# Shaping an antibody Fv against a MoaD family protein

The target is a MoaD family protein from Eubacteriales, or possibly one domain of it: MAIYVKFMSYLSNITGTSEYHIKNPCKTMEDVMEHLMDQFPDLREELFDEFGDIGYIYQIILNGRRILWPGEKEISVLPGDEILFLAFLGGG

The starting binder is an antibody Fv: VH: QVQLQQSGGGSVKPGGSLKLSCSASGFQSLMAKFSWVRQTPEKRLEWVASMKILLPALYPDTVKGRFTISRDTVKNIVYLQMSSLRSEDTAMYYCVRNGLPNNYWGQGTTVTVSS VL: DVLLTQTPLSLPVSLGEQASISCRSSQSLLDSRGNNQLEWYLQKPGQSPKLLIYKASNRASGVPDRFSGSGSGTDFTLKISRVEAEDLGIYYCFQNLQVPYTFGGGTKLEIK

In silico complex, binder last:
Amino acid sequence: MAIYVKFMSYLSNITGTSEYHIKNPCKTMEDVMEHLMDQFPDLREELFDEFGDIGYIYQIILNGRRILWPGEKEISVLPGDEILFLAFLGGG
Amino acid sequence: QVQLQQSGGGSVKPGGSLKLSCSASGFQSLMAKFSWVRQTPEKRLEWVASMKILLPALYPDTVKGRFTISRDTVKNIVYLQMSSLRSEDTAMYYCVRNGLPNNYWGQGTTVTVSS
Amino acid sequence: DVLLTQTPLSLPVSLGEQASISCRSSQSLLDSRGNNQLEWYLQKPGQSPKLLIYKASNRASGVPDRFSGSGSGTDFTLKISRVEAEDLGIYYCFQNLQVPYTFGGGTKLEIK
């Protein structure tokens, strides 16, 4: 089983896909994010502000629950989990 | 590495309107901050607008309600719409892409408001 | 509004001398993260302003190490350890802590 990742709106243009399946072993959200940043290098430049915090227009949703980044980076993940990246853009 | 090219200045009578443009080169994050700063003939510098996408733009009281900053995020063009212009708005107008450890300034566009 | 008062208004110096410019703020510029939100700019004749110092003491990229900023809260100083001909122009301090953001009145550096 895989971890299912979805990129909405503007972010799917950055990644080139609206869906991505992580088949690599990941135990935490930090593992997931490291994998995604390696797979989609342009995503790192867009998602984070100068302090390393998630940009104010972006949200990370794990199984329907908004998570804080980097404050909740050690939250456990399991195969079959769904992770959604949202961008709240006025025109996009 | 970021270049800002300005246009749209000129002379106008009091009560008139002008729209200044500022084209930013290269990749610009959606979260990038842009500002407008003006320099009076006496060489005083005045901040006149700042914006970050999806947040309320910020203005000093001297221009609030008369000036509007906006950004075309596809073309990365930042605008300053100026209306109800007064003689005290006469200045060199600079656009600025804020950031650290450097910010970037356009070359300046002259606005003259006179009868 | 935050008032920034620069002294002196004009600073004539000989090449190779140290120059020192003061900026005093009517209110503390220290933010909640412990940073002083004060910047120094140089505008050379015929050019746009250029950032020299941010957060009171950090040099912007490409700025020579003869430029140094110091101070905290309400009192700030820009020093040039050995003035060169290329340092001619008007120096401004700027606060970006409180809206409206404000500049100092400027200090003109003049080379004898």
């Amino acid at each position: 089983m895989a971890i299912y990742v979805k990129f909405m709106s503007y972010l799917s243009n950055i990644t080139g896909t609206s869906e991505y399946h992580i088949k690599n072993p990941c135990k935490t959200m930090e593992d997931v994010m490291e994998h995604l940043m390696d797979q989609f290098p342009d995503l790192r430049e867009e998602l984070f502000d100068e302090f390393g915090d998630i940009g104010y227009i972006y949200q990370i949703i794990l199984n329907g629950r908004r998570i804080l980044w980097p404050g909740e980076k050690e939250i456990s993940v399991l195969p079959g989990d769904e992770i959604l990246f949202l961008a709240f853009l006025g025109g996009g | 590495q970021v270049q800002l090219q300005q246009s749209g200045g000129g002379s106008v009578k009091p009560g008139g309107s002008l729209k200044l443009s500022c084209s930013a080169s290269g990749f610009q994050s959606l979260m990038a901050k842009f500002s407008w700063v003006r320099q009076t003939p006496e060489k005083r510098l005045e901040w006149v607008a700042s914006m970050k996408i999806l947040l309320p733009a910020l203005y000093p009281d001297t221009v609030k309600g008369r000036f509007t900053i906006s950004r075309d995020t596809v073309k990365n063009i930042v605008y300053l719409q100026m209306s109800s212009l007064r003689s005290e708005d006469t200045a060199m107008y600079y656009c600025v892409r804020n950031g650290l450890p450097n910010n970037y300034w356009g070359q300046g566009t002259t606005v003259t408001v006179s009868s | 509004d935050v008032l920034l008062t620069q002294t002196p208004l004009s600073l004539p110096v000989s090449l190779g001398e140290q120059a020192s410019i003061s900026c005093r703020s009517s209110q503390s510029l220290l933010d909640s993260r412990g940073n002083n939100q004060l910047e120094w700019y140089l505008q050379k004749p015929g050019q746009s302003p250029k950032l020299l110092i941010y957060k009171a003491s950090n040099r912007a990229s490409g700025v020579p190490d003869r430029f140094s900023g110091s101070g905290s809260g309400t009192d700030f100083t820009l020093k040039i350890s050995r003035v060169e001909a290329e340092d001619l122009g008007i120096y401004y301090c700027f606060q970006n802590l409180q809206v409206p953001y404000t500049f100092g009145g400027g200090t003109k550096l003049e080379i004898k």

The site of interest on the target combines acidic and greasy surfaces. Helices supply Tyr10, Ile14, Asp42, Glu45 and Glu46. Loops carry Phe48, Asp49, Glu50, Phe51, Gly55, Tyr56, Ile57 and Leu89, and a strand adds Tyr58.

Binder residues are marked HC for the heavy chain or LC for the light chain, and unmarked residues belong to the target. Numbering runs sequentially along each chain. All structures here are computed, as is every verdict on whether a change helps or hurts binding; nothing is measured. Each design is made from, and compared with, the best one so far, called the baseline.

## The CDR1 loops and HC CDR2

Design 1 changes LC asparagine 35 to tyrosine, in CDR1, and predicted binding stays about the same. Tyrosine offers a broad aromatic face in place of a small amide, but the model cannot place either the starting Fv or this variant reliably on the target. The starting Fv remains the baseline.

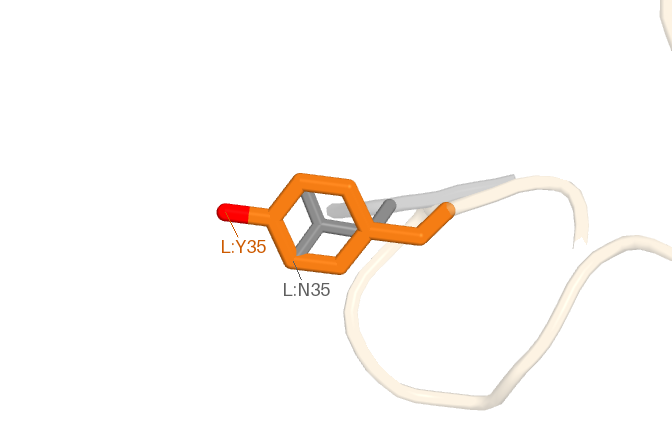
LC asparagine 35 to tyrosine, with the old side chain in gray and the new in orange; target residues are blue in close-ups, though none is near enough to appear here. The close-ups each come from a single predicted structure, whose polar contacts are dashed; the discussion ignores those that don't recur across predictions.

Design 2 changes HC leucine 30 to isoleucine in CDR1 and HC leucine 55 to glutamine in CDR2. It is a poorer predicted binder. One change moves a side-chain branch toward the backbone and the other adds polarity, but with no dependable pose, contacts cannot explain the result.

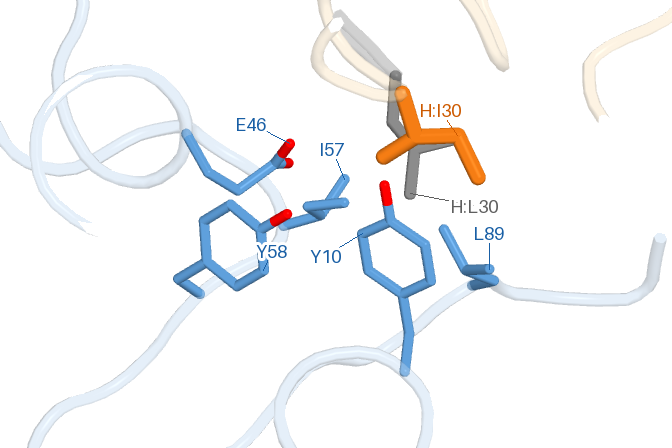
HC leucine 30 to isoleucine, with target Tyr10, Glu46, Ile57, Tyr58 and Leu89.

Design 3 changes HC leucine 54 to phenylalanine and HC leucine 55 to valine, and predicted binding is weaker. These CDR2 neighbors stay hydrophobic, one growing and one shrinking. The binding arrangement is still uncertain, so the cause is too.

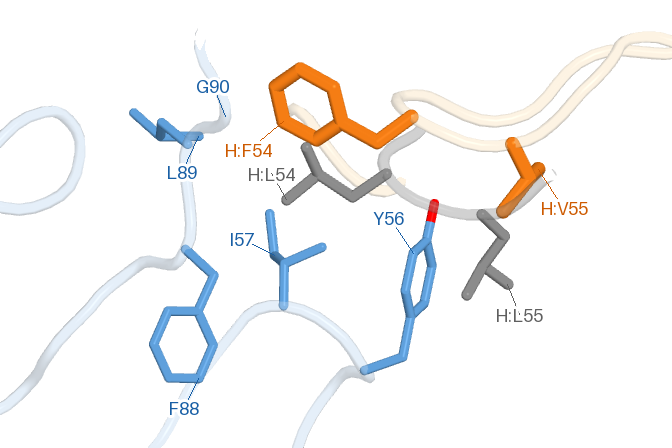
HC leucine 54 to phenylalanine and HC leucine 55 to valine, with target Tyr56, Ile57, Phe88, Leu89 and Gly90.

## HC CDR3 and the surrounding loops

Design 4 changes HC lysine 52 to arginine and HC leucine 58 to glutamine in CDR2, HC glycine 99 to arginine in CDR3, and LC asparagine 35 to tyrosine. It is predicted to bind better, and all four changes enter the baseline.

A credible pose now appears. HC Arg99 lies against Glu45 and forms a salt bridge with it, offering reach and positive charge that glycine lacks. LC Tyr35 rests on Phe51, HC Arg52 only grazes Tyr56, and HC Gln58 makes no lasting contact. The salt bridge is an attractive explanation, but no single change can take the credit. LC Tyr35 alone makes little difference in design 1.

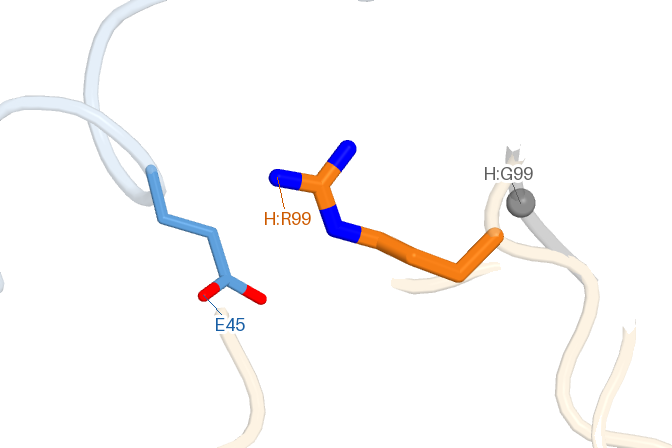
HC glycine 99 to arginine beside target Glu45, with the old binder overlaid on the new pose.

Design 5 changes HC leucine 55 to methionine and is less likely to bind, by the model. The leucine sits against Tyr56, whereas with methionine the pose becomes uncertain. Both are hydrophobic, so greasiness alone does not seem to be enough at this position.

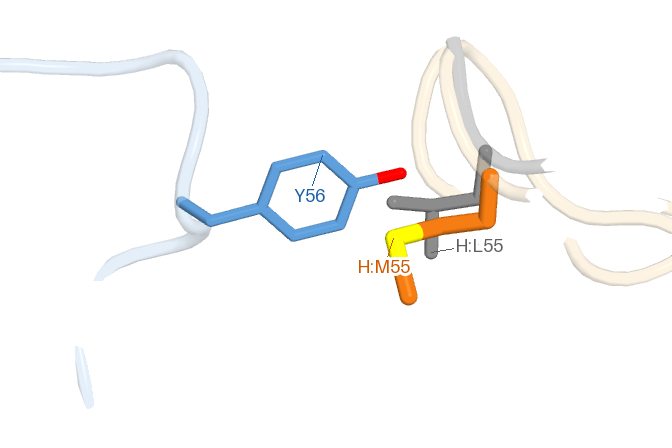
HC leucine 55 to methionine, with target Tyr56.

Design 6 changes HC isoleucine 53 to leucine in CDR2 and LC arginine 33 to threonine in CDR1. Predicted binding is far weaker. In the baseline, HC Ile53 makes a backbone hydrogen bond to Tyr56, while LC Arg33 leans on Phe51 and forms a salt bridge with the target's Asp53. The variant has no reliable pose. Short, neutral threonine cannot supply that salt bridge, and leucine may shift the HC loop, so either could contribute.

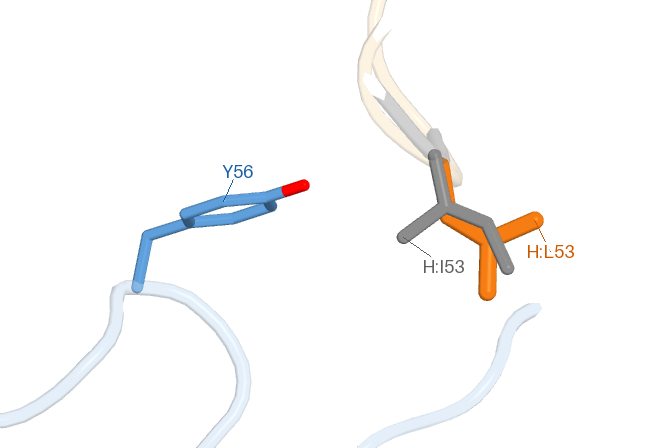
HC isoleucine 53 to leucine, with target Tyr56.

Design 7 changes HC serine 29 to threonine in CDR1 and LC lysine 55 to arginine in CDR2, giving a much poorer predicted binder. Beforehand, HC Ser29 sits against Glu46 and LC Lys55 forms a salt bridge with Glu50. Afterward, the model no longer settles on a pose. Both changes preserve the chemistry while adding bulk, which suggests that at least one site is particular about shape.

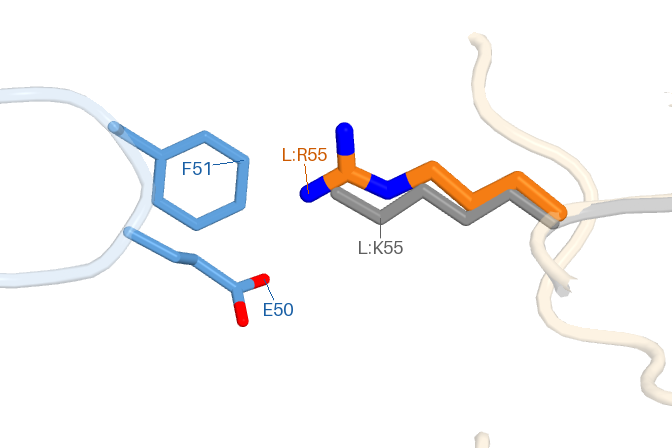
LC lysine 55 to arginine beside target Glu50 and Phe51, with the variant overlaid on the earlier pose.

## HC CDR1 and the acidic helix

Design 8 changes HC glutamine 28 to tryptophan. It is a better predicted binder and becomes the baseline. The glutamine only brushes Tyr10, and the tryptophan only brushes Glu46, but other residues gain contacts. HC Phe27 now meets Glu46, HC Met31 makes a backbone hydrogen bond to it, and HC Arg99 hydrogen-bonds to its backbone. The large ring probably acts indirectly, altering how the loops sit against the helix.

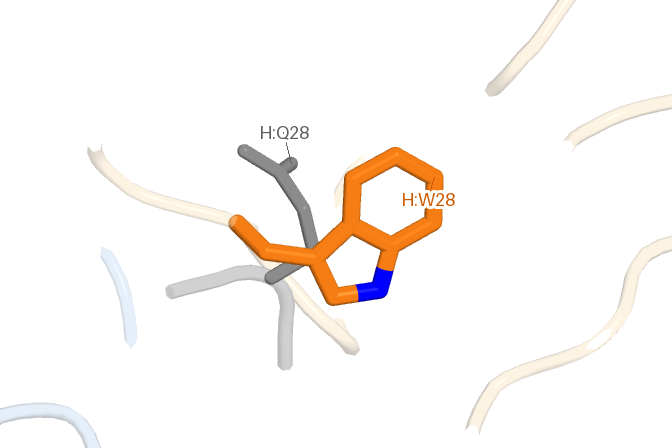
HC glutamine 28 to tryptophan, with the old binder overlaid on the new pose and no target residue near enough to draw.

Design 9 changes HC methionine 31 to leucine, which is predicted to diminish binding. Both side chains touch the stretch from Gly55 to Tyr58, but leucine loses the packing and backbone hydrogen bond with Glu46. HC Arg99 also lets go of Asp49 and the Glu46 backbone, and HC Asn102 loses its hydrogen bond to Glu45. Methionine's longer, unbranched chain seems to fit in a way that keeps CDR3 seated too.

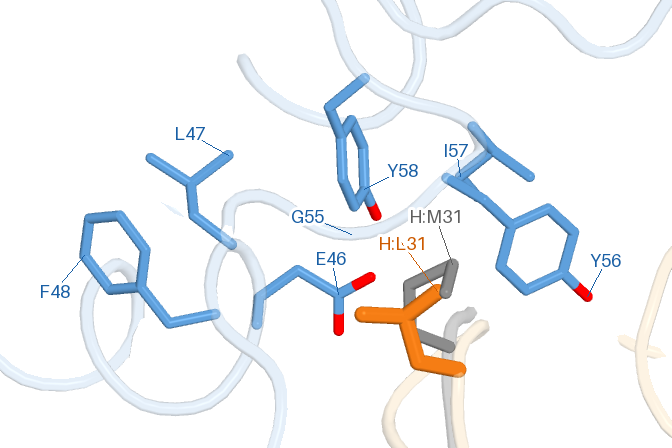
HC methionine 31 to leucine, with target Glu46 to Phe48 and Gly55 to Tyr58.

Design 10 changes HC methionine 31 to glutamine, HC arginine 99 to glycine, HC asparagine 102 to glycine and LC tyrosine 35 to asparagine. It is predicted to bind far worse, and no trustworthy pose remains.

In the baseline, HC Arg99 hydrogen-bonds to the backbone of Glu45, Glu46 and Phe48, and HC Asn102 bonds to Glu45. Glycine has no side chain for either job. The design also puts a polar amide in methionine's packing site and removes the ring that meets Phe51. Each loss could matter, but their shares cannot be separated.

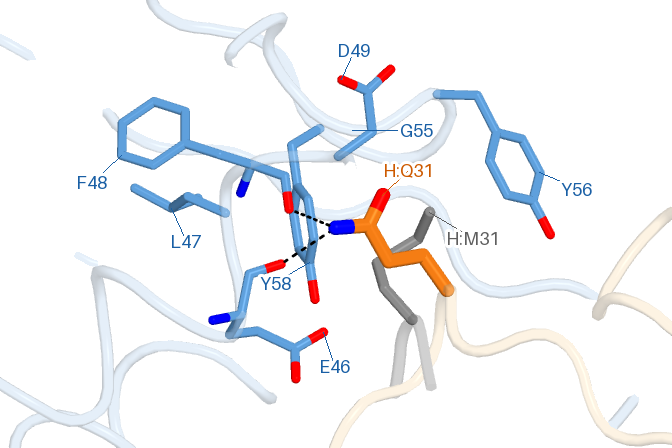
HC methionine 31 to glutamine, with target Glu46 to Asp49, Gly55, Tyr56 and Tyr58.

## Around Tyr56, Ile57 and Leu89

Design 11 changes HC isoleucine 53 to leucine and LC arginine 33 to asparagine, and predicted binding is weaker. HC Leu53 keeps the backbone hydrogen bond to Tyr56 but gives up isoleucine's packing against Tyr56 and Ile57. LC Asn33 loses arginine's contact with Phe51 and finds no replacement. Farther away, HC Phe27 leaves Glu46, HC Arg99 leaves Asp49, and HC Asn102 loses its bond to Glu45. Isoleucine's branching may fit better here, though HC Leu53 is never tried alone.

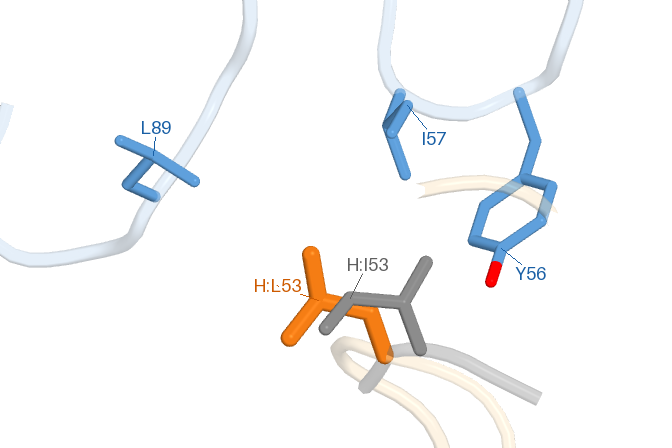
HC isoleucine 53 to leucine, with target Tyr56, Ile57 and Leu89.

Design 12 changes HC phenylalanine 34 to tyrosine in CDR1 and HC leucine 55 to glutamine. The pair is predicted to boost binding and is carried forward. Neither ring at HC position 34 holds a contact with the target, and HC Gln55 rests against Tyr56 as leucine does, so the contacts do not explain the gain. Glutamine may suit a partly exposed spot, since it can lie along a ring while offering its amide to water.

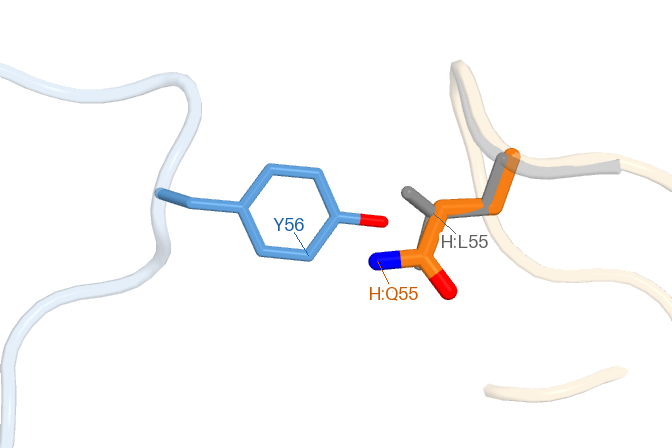
HC leucine 55 to glutamine, with target Tyr56.

Design 13 changes HC leucine 30 to isoleucine and, in CDR3, HC asparagine 103 to glutamine. Predicted binding is stronger, and both join the baseline. HC Ile30 retains the packing against Tyr10 and Ile57 and the backbone hydrogen bond to Glu46. It no longer touches Leu89, which HC Ile53 picks up. HC position 103 has no stable target contact before or after, but neighboring HC Tyr104 gains a hydrogen bond to Glu45. A small resettling of the loops may account for the gain.

HC Ile30 and HC Gln55, the pair that fares worse in design 2, are now both in the baseline. Their value appears to depend on the surrounding sequence.

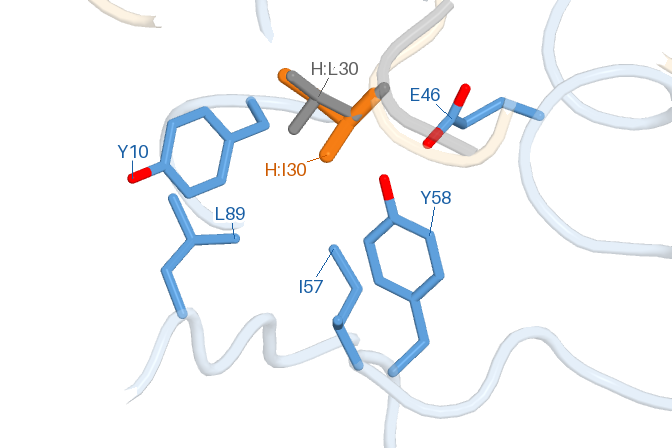
HC leucine 30 to isoleucine, with target Tyr10, Glu46, Ile57, Tyr58 and Leu89.

## The helical face and the flanking loops

Design 14 changes HC phenylalanine 27 to methionine and HC leucine 54 to methionine. By the model, it is far less likely to bind. HC Phe27 spreads across Ile14, Asp42, Glu45 and Glu46, while methionine keeps only Asp42. HC Met54 retains the contact with Leu89 and adds Gly90, and HC Tyr104 loses its bond to Glu45. Losing the broad ring is a plausible cause, although the second change may share the blame.

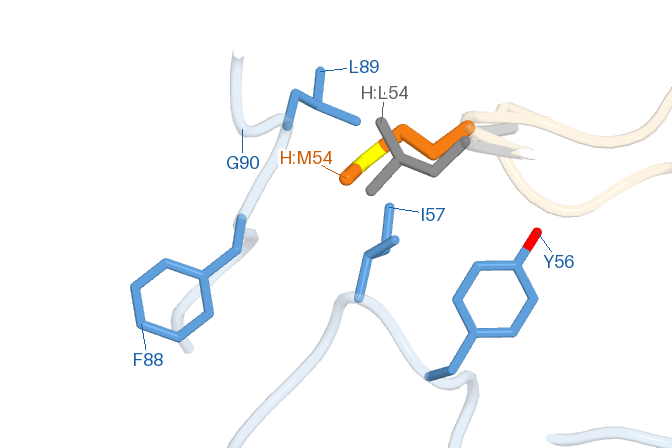
HC leucine 54 to methionine, with target Tyr56, Ile57, Phe88, Leu89 and Gly90.

Design 15 changes HC phenylalanine 27 to tryptophan, HC serine 29 to asparagine, HC leucine 54 to aspartate and LC tyrosine 35 to phenylalanine. It is a poorer predicted binder.

HC Trp27 still covers Ile14, Asp42 and Glu45, and swaps packing against Glu46 for a hydrogen bond. HC Asn29 touches Glu46 but replaces serine's hydrogen bond there with one to the Glu45 backbone. HC Asp54 trades the Leu89 contact for a hydrogen bond to Tyr56, and LC Phe35 stays on Phe51.

Elsewhere, HC Trp28 gains a backbone hydrogen bond to Tyr10, HC Ile30 reaches Leu89 and HC Ile53 reaches Ile57. However, HC Met31 loses its hold on Glu46 and Gly55. That loss, along with extra negative charge near an acidic target, may outweigh the new contacts.

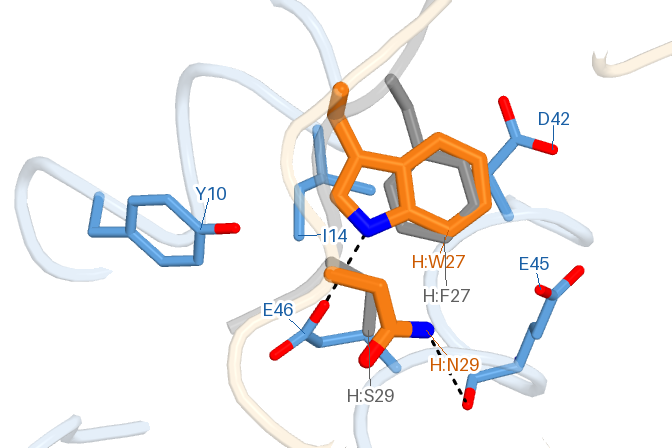
HC phenylalanine 27 to tryptophan and HC serine 29 to asparagine, with target Tyr10, Ile14, Asp42, Glu45 and Glu46.

## The whole interface

Design 13 is the best overall and a far better predicted binder than the start, with a confidently modelled interface. It carries HC Trp28, Ile30, Tyr34, Arg52, Gln55, Gln58, Arg99 and Gln103, together with LC Tyr35.

Its sequence is: VH: QVQLQQSGGGSVKPGGSLKLSCSASGFWSIMAKYSWVRQTPEKRLEWVASMRILQPAQYPDTVKGRFTISRDTVKNIVYLQMSSLRSEDTAMYYCVRNRLPNQYWGQGTTVTVSS VL: DVLLTQTPLSLPVSLGEQASISCRSSQSLLDSRGYNQLEWYLQKPGQSPKLLIYKASNRASGVPDRFSGSGSGTDFTLKISRVEAEDLGIYYCFQNLQVPYTFGGGTKLEIK

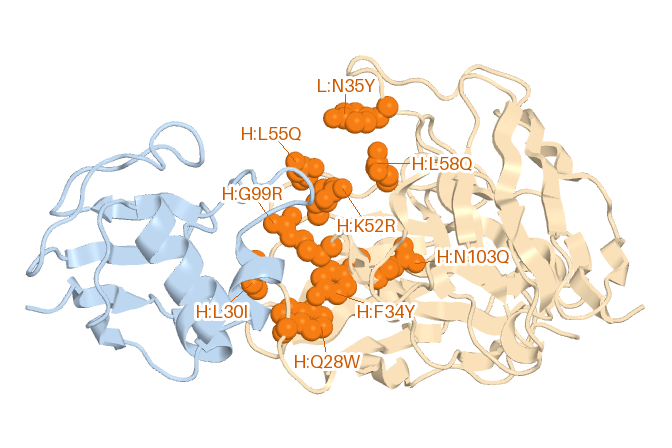
The final complex, with the target in pale blue, the binder in pale orange and side chains that differ from the start as orange spheres.

The predictions favor a binder that surrounds Glu45 and Glu46 with positive charge and hydrogen-bond donors. In CDR3, HC Arg97 forms a salt bridge with Glu45, HC Asn102 and HC Tyr104 hydrogen-bond to it, and HC Arg99 grips the nearby backbone. In CDR1, the favored set is a flat ring at HC Phe27, a small donor at HC Ser29, a branched hydrophobe at HC Ile30 and a flexible one at HC Met31, with HC Trp28 apparently helping indirectly.

Around that core, the model favors HC Ile53 and HC Leu54 against Leu89, with HC Ile53 and HC Gln55 beside Tyr56. Phe51 takes an aromatic partner in LC Tyr35, while Glu50 pairs with LC Lys55 and lies against HC Leu100.

The clearest changes to avoid, each predicted to weaken binding alone, are leucine at HC position 31 and methionine at HC position 55. Combined changes also argue against stripping side chains from HC CDR3, replacing HC Phe27 or HC Ile53, shortening LC Arg33, enlarging HC Ser29 or LC Lys55, and putting an acid at HC position 54. In these predictions, side-chain shape often matters even when the chemistry is preserved.